Minibinder designs against a P27 family phage terminase small subunit

Target sequence, from Bacillaceae and possibly a single domain: MRVSDINKLRQELLKEYENDALKRAYVERYISFLKIDKKCDTDINKNGTMIWIVNGSQRFAKTNPAVTTKLEIAKKLERLEHLIGIAAEPEAPPPKEEKKNKRKSSLI

Starting binder, 79 residues: GMSRKQELKFKVLALRFSSYVKFMNPSVSDEDIQKALKELRPLFEELSNTPEGHKEFKAKKDAIAARLIEAAAAAAASD

Computed backbone of the complex, before any changes:
Amino acid sequence: MRVSDINKLRQELLKEYENDALKRAYVERYISFLKIDKKCDTDINKNGTMIWIVNGSQRFAKTNPAVTTKLEIAKKLERLEHLIGIAAEPEAPPPKEEKKNKRKSSLI
Amino acid sequence: GMSRKQELKFKVLALRFSSYVKFMNPSVSDEDIQKALKELRPLFEELSNTPEGHKEFKAKKDAIAARLIEAAAAAAASD
């Protein structure tokens, strides 16, 4: 995923929501998170998914913070996709409402 | 054909698919990812109109991603 692809997506989304200030704000936030996600990919590609932490004479391995950040970003991206209306999963229909009165009027 | 909103949804999915595959195996080529996306596009158009169809689409998407990841790993190991 290239930054130029992210910038093209931004322009298409802003054009789709030209007159919707709230959705345009959500779009800007979504694009910002995509760019951070891309920077996390760059970090992981350079440093790996695990890093060594040295504290004084102690040494231990831990998950690269960029991996953790990507997981948190994925949740935010999914939420923003729904708020904007671009989530790939279609909306579920409303729960089937129990209708009510099946009473047939019967006159005796 | 897909509507403009469906086109945007697929574009978002394609970016996320590409990012996921590269994250799992950086050796997967951009060309192979684009071929997979060409395969996925008609499946998205056909299947992702209902929650049930989207579930089937997701299963197919995940299988295609796994195939790409494993094929690149196998090619690397054949040295």

The site ran across the target's helices to a loop near its C-terminus. The binder's first helix lay against hydrophobic target residues, including Met1, Leu9, Leu13, Ile44, Leu77 and Ile86, and acidic ones, including Glu12, Glu16, Asp37, Asp41 and Glu81. Its second and third helices met the target loop at Ala88 to Pro90. All structures and binding effects here were computed, not measured.

Each design was built on the running best and compared with it. Edits always name binder residues.

1. Arg4Leu/Leu15Phe/Asn49Glu was computed to be unfavorable. Leu4 gave up arginine's salt bridge to target Glu16. Phe15 kept target Met1 and reached Ile6 and Leu34 but left Leu9, while Glu49 lost a faint contact with target Pro90. The missing charge pair may have mattered, though no edit was isolated.

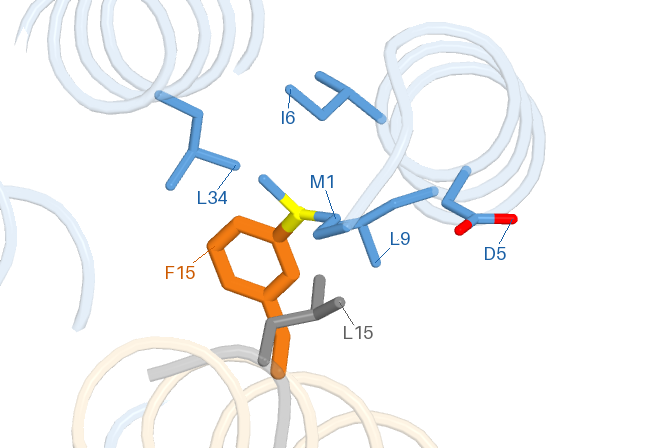
Leu15Phe near target Met1, Ile6, Leu9 and Leu34, with the old side chain gray, the new one orange and target residues blue. Only one of the repeated predictions is pictured each time, with dashes for its possible hydrogen bonds; a bond that most other predictions lack is treated as absent in the text.

2. Lys9Val/Arg16Ala/Ser19Asp gave a large predicted loss, and the binder could not be placed reliably. Lys9 had rested on target Ile86 and Ala87, Arg16 had paired with target Glu81, and Ser19 had hydrogen-bonded to target Asp37 and Asp41. Removing positive charges while adding a carboxylate probably suited this acidic surface poorly.

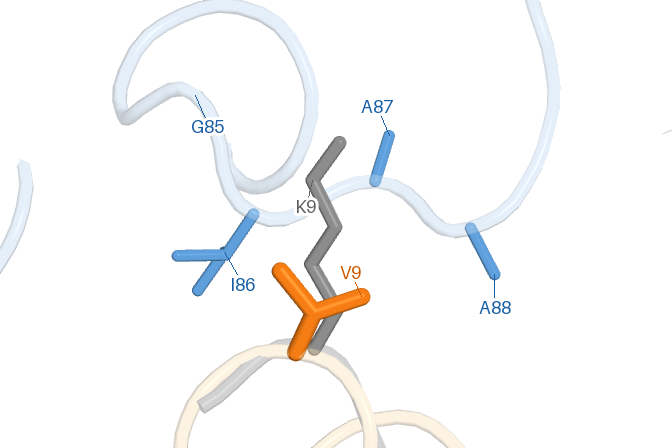
Lys9Val beside target Gly85, Ile86, Ala87 and Ala88.

3. Lys9Arg was disfavored by the calculation. Lysine had packed against target Ile86 and Ala87. Arginine kept Ile86, reached Pro90 and hydrogen-bonded to the backbone of Ala87 and Ala88, so the contacts did not explain the loss.

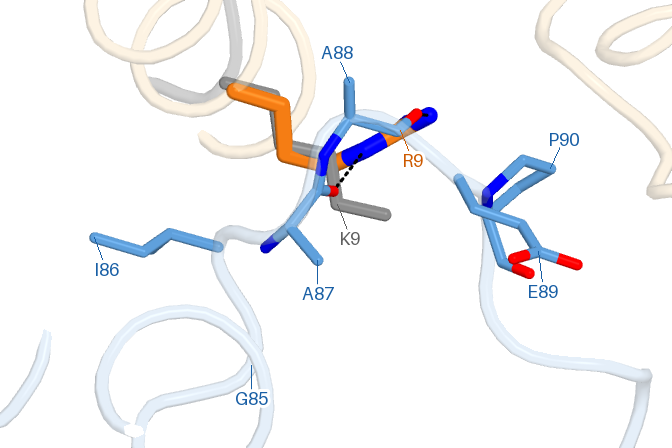
Lys9Arg along the target stretch from Gly85 to Pro90.

4. Val12Ala was expected to help and became the running best. Valine had pressed against target Leu9, Glu81 and Ile86, whereas alanine only grazed Leu9, Tyr30 and Ile86. Binder Ser19 gained a hydrogen bond to target Lys70. A smaller side chain may have let the helix settle more comfortably.

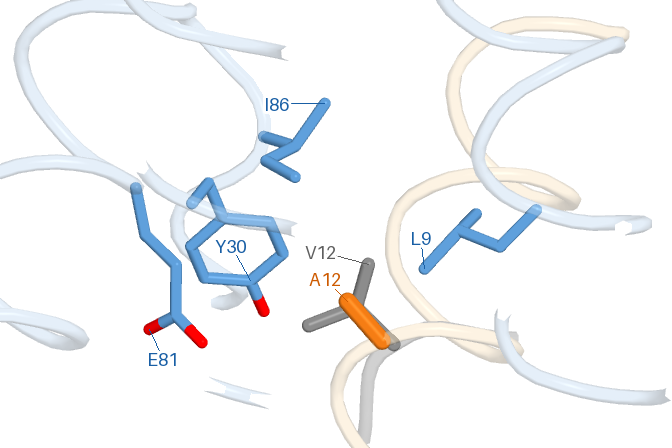
Val12Ala among target Leu9, Tyr30, Glu81 and Ile86.

5. Ser48Lys was a predicted loss. Serine had brushed target Pro90, and lysine found no lasting partner. Although binder Ala12 now packed against target Ile86, binder His54 lost target Ala88 and Glu89, suggesting a looser hold on the loop.

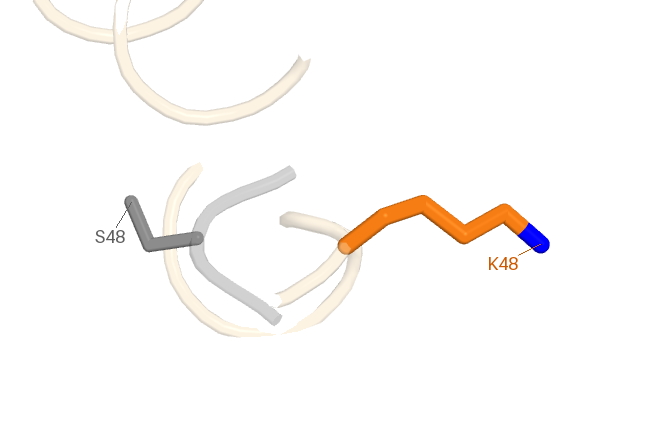
Ser48Lys, with the old binder laid onto the new pose and no target residue close enough to draw.

6. Leu8Arg/Pro26Glu was expected to hurt badly and yielded no dependable pose. Leu8 had lain against target Glu12, Leu13 and Glu16, while Pro26 had no regular contact. Replacing a hydrophobic contact with a charge was the likelier cause, despite the glutamates nearby.

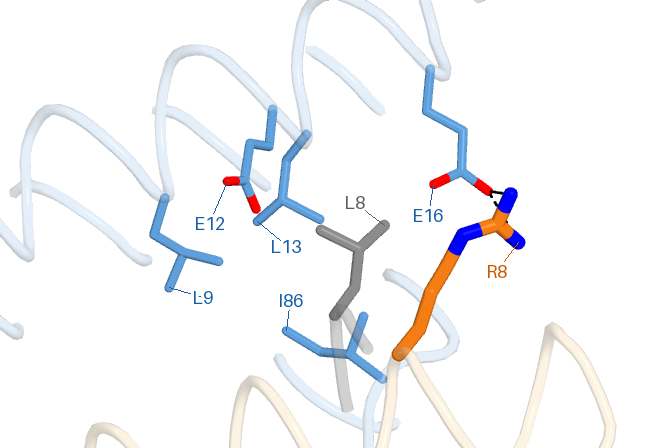
Leu8Arg near target Leu9, Glu12, Leu13, Glu16 and Ile86.

7. Arg4Asn/Lys5Arg/Asn49Leu left predicted binding about the same and was not kept. Asn4 replaced a salt bridge to target Glu16 with a hydrogen bond and removed a positive charge from beside target Lys15. Arg5 took over the bridge, retained lysine's hydrogen bond to target Tyr17 and added one to the Gly85 backbone. Position 49 still only skimmed target Pro90. The exchange of charge partners may have evened out.

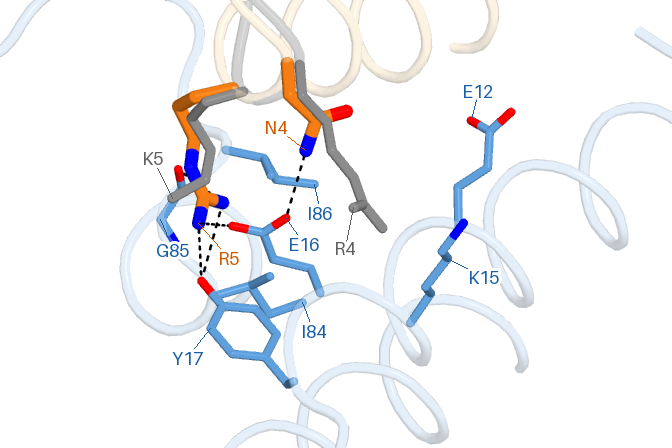
Lys5Arg and Arg4Asn near target Lys15, Glu16, Tyr17 and Gly85.

8. Pro26Ser/Phe44Tyr/His54Tyr was computed to be favorable and became the running best, carrying Ala12 along. Phe44 had hardly reached target Ala88, but Tyr44 packed against it and hydrogen-bonded to its backbone, a natural role for the added hydroxyl. Tyr54 covered target Ala88, Glu89 and Pro90 as histidine had. Ser26 came lightly against target Asn45, and binder Leu13 gained target Ala88. A firmer hold on the loop plausibly explained the combined gain.

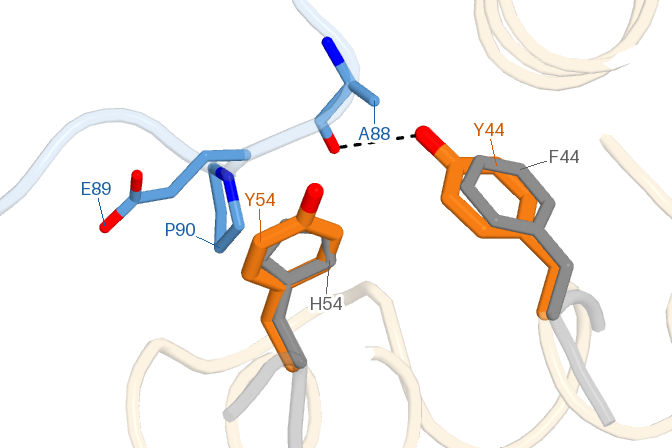
His54Tyr and Phe44Tyr beside target Ala88, Glu89 and Pro90.

9. Tyr54Lys was strongly disfavored by the calculation. The ring had spanned target Ala88 to Pro90, while lysine scarcely met Pro90, and binder Tyr44 lost its backbone hydrogen bond. Binder Lys58 and Lys61 picked up target Glu89, the latter through a salt bridge, but this apparently could not replace a flat ring against the loop.

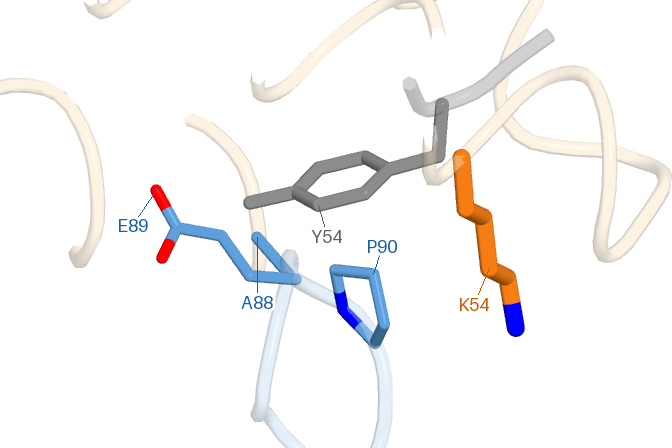
Tyr54Lys beside target Ala88, Glu89 and Pro90.

10. Ala12Ile/Tyr44Phe brought a large predicted loss. Ile12 packed against target Leu9 and Ile86, which alanine had only grazed, and Phe44 stayed on target Ala88 without the hydrogen bond. Binder Lys5, Leu13 and Leu15 lost target Tyr17, Ala88 and Leu9, respectively. Crowding at position 12, the missing hydroxyl or both could have been responsible.

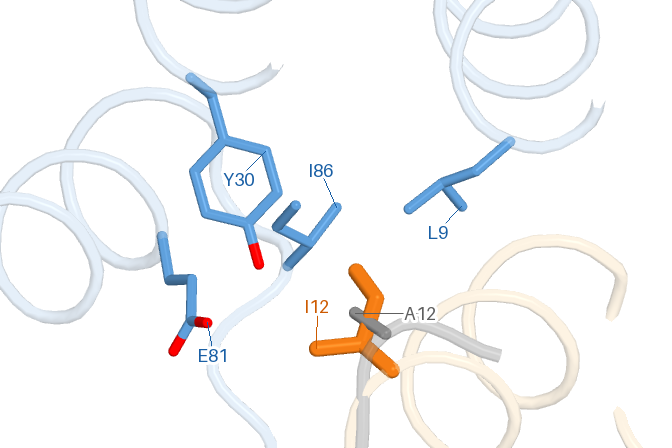
Ala12Ile among target Leu9, Tyr30, Glu81 and Ile86.

11. Ala12Ile/Tyr54Phe was computed to be very unfavorable. Phe54 preserved tyrosine's loop contacts, while Ile12 pressed on target Leu9, Glu81 and Ile86. Along the same helix, binder Leu15, Arg16 and Ser19 lost target Leu9, Leu77 and Asp37, respectively. Together with the previous design, this suggested that isoleucine wedged the helix away from neighboring contacts.

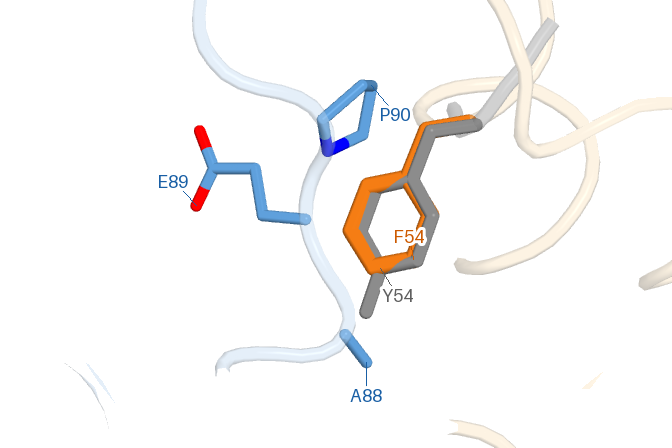
Tyr54Phe beside target Ala88, Glu89 and Pro90.

12. Ala12Met/Arg16Tyr was expected to hurt substantially. Met12 packed against target Leu9, Tyr30 and Ile86. Tyr16 exchanged arginine's Glu81 salt bridge and Leu77 packing for contact with target Met1 and hydrogen bonds to Tyr30 and Glu81. The binder shifted, and its Ser19 left target Asp37 for the Met1 backbone. Added bulk and lost charge were both plausible causes.

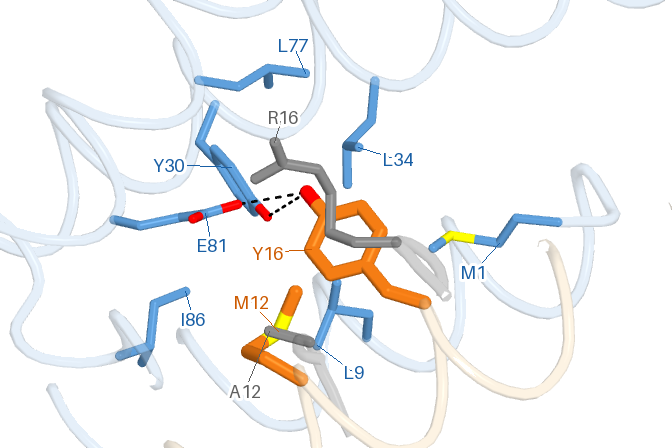
Arg16Tyr and Ala12Met near target Met1, Leu9, Tyr30, Leu77, Glu81 and Ile86.

13. For Lys5Tyr/Lys9Gln, the predicted loss was large. Tyr5 dropped the hydrogen bond to target Tyr17 and made only glancing contacts. Gln9 stayed on target Ile86 and Ala87 and added a backbone hydrogen bond to Ala87, but binder Leu13 lost target Ala88. Less positive charge near an acidic site may have contributed.

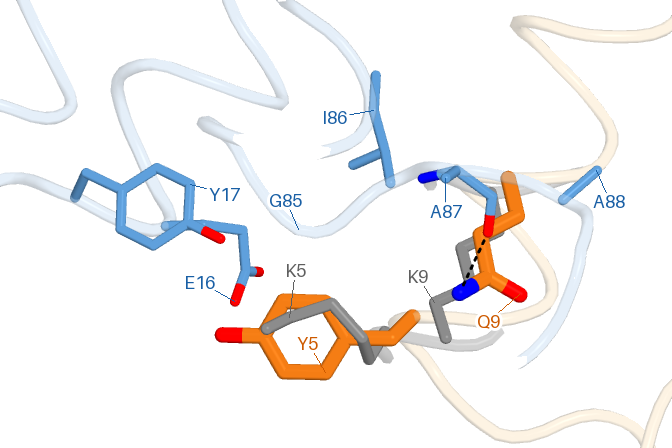
Lys9Gln and Lys5Tyr near target Glu16, Tyr17, Ile86 and Ala87.

14. The calculation heavily disfavored Arg4Glu/Arg16Ile. The salt bridges to target Glu16 and Glu81 vanished, and the binder adopted a different pose, with Glu4 lacking a steady partner and Ile16 on target Met1. The arginines had probably helped keep the helix in register.

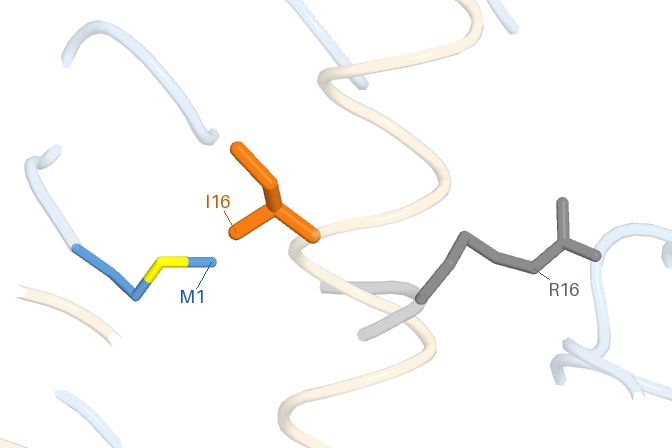
Arg16Ile near target Met1, with the old binder laid onto the new pose.

15. Arg4Ala/Leu15Met/Phe23Trp was computed to be highly unfavorable. Ala4 could not bridge to target Glu16. Met15 kept target Met1 and Leu9 and added Ile6, while Trp23 kept target Val67 and Lys70 but traded Ile44 for Leu71. The lost salt bridge or the larger ring may have been costly.

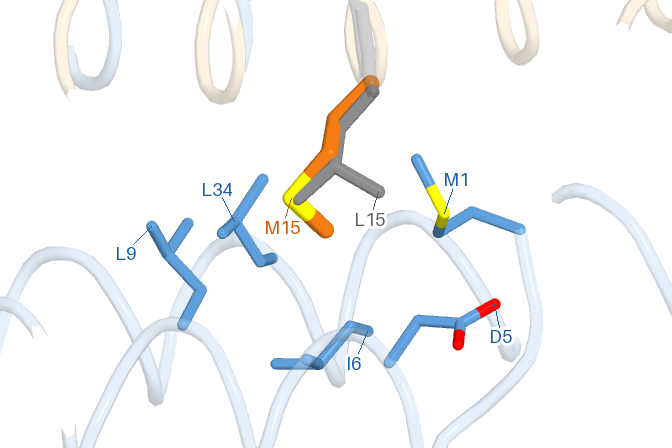
Leu15Met near target Met1, Ile6, Leu9 and Leu34.

16. Lys11Met/Leu15Ile produced a predicted gain and became the running best, with the earlier accepted edits retained. Met11 gave up a salt bridge to target Glu12 but packed along Lys8, Leu9 and Glu12. Ile15 extended leucine's contacts with target Met1 and Leu9 to Ile6 and Leu34. Binder Ser18 gained target Met1 and Arg4 bonded to the target Glu12 backbone, though binder Leu13 lost target Ala88. Together, the edits seemed to cover the hydrophobic patch better.

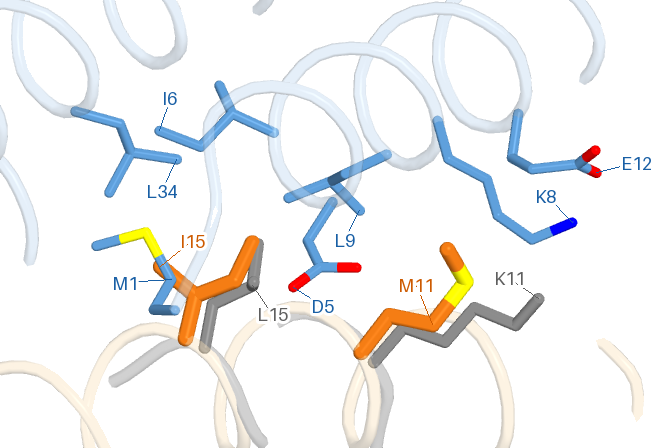
Leu15Ile and Lys11Met near target Met1, Ile6, Lys8, Leu9, Glu12 and Leu34.

17. Ser18Ala/Gln34Glu/Asp62Glu was computed to be roughly neutral and was not kept. Ala18 rested on target Met1 as serine had, and position 62 stayed clear of the target. Glu34 gained a salt bridge to target Arg2 but sat near target Asp5, so attraction and repulsion may have cancelled.

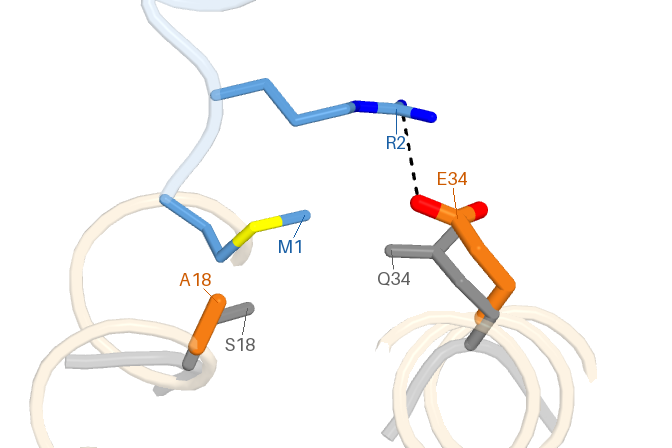
Ser18Ala and Gln34Glu near target Met1 and Arg2.

18. Ser19Arg/Thr50Val led to a large predicted loss, with no trustworthy placement of the binder. Ser19 had hydrogen-bonded to target Asp37 and Lys70, while Thr50 had only brushed target Pro90. Arginine was probably too bulky for the serine's spot, even with acidic residues nearby.

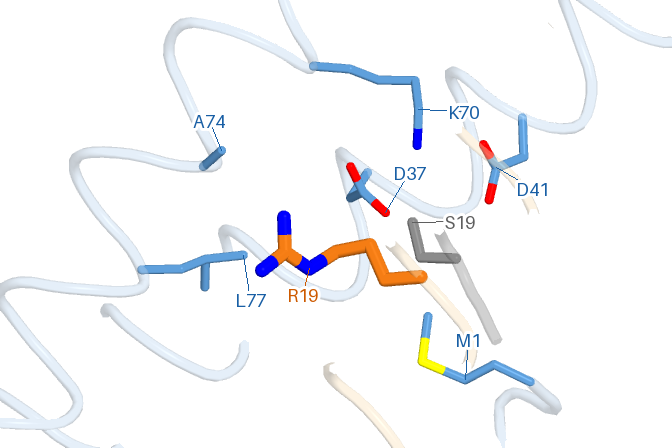
Ser19Arg near target Met1, Asp37, Asp41, Lys70, Ala74 and Leu77.

The best overall was design 16, carrying Lys11Met/Val12Ala/Leu15Ile/Pro26Ser/Phe44Tyr/His54Tyr. It was a large predicted gain over the start, with a confidently modelled interface.

Final sequence: GMSRKQELKFMALAIRFSSYVKFMNSSVSDEDIQKALKELRPLYEELSNTPEGYKEFKAKKDAIAARLIEAAAAAAASD

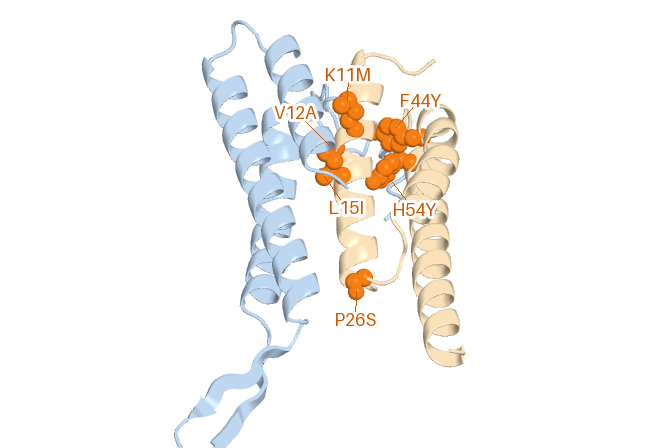
The final complex, with the target pale blue, the binder pale orange and side chains that differ from the start as orange spheres.

The predictions favored a first helix with hydrophobic side chains at the target's nonpolar patches: binder Leu8 on target Leu13, Met11 and Ile15 around target Leu9, and Phe23 on target Ile44 and Val67. They favored alanine at binder position 12 and a small polar serine at 19, between target Asp37 and Lys70. Positive charge was preferred at binder 16, facing target Glu81, and at 4 or 5, facing target Glu16. Against the target loop, the preferred binder residues were Lys9, Tyr44 with its backbone hydrogen bond, and an aromatic ring at 54.

The calculations argued against bulk at binder 12 or 19, charge at 8 or 19, removing the salt bridges to target Glu16 and Glu81, arginine at 9, and lysine at 48 or 54. Only the preferences at 9, 12, 48 and 54 had support from single edits; the rest were inferred from combinations.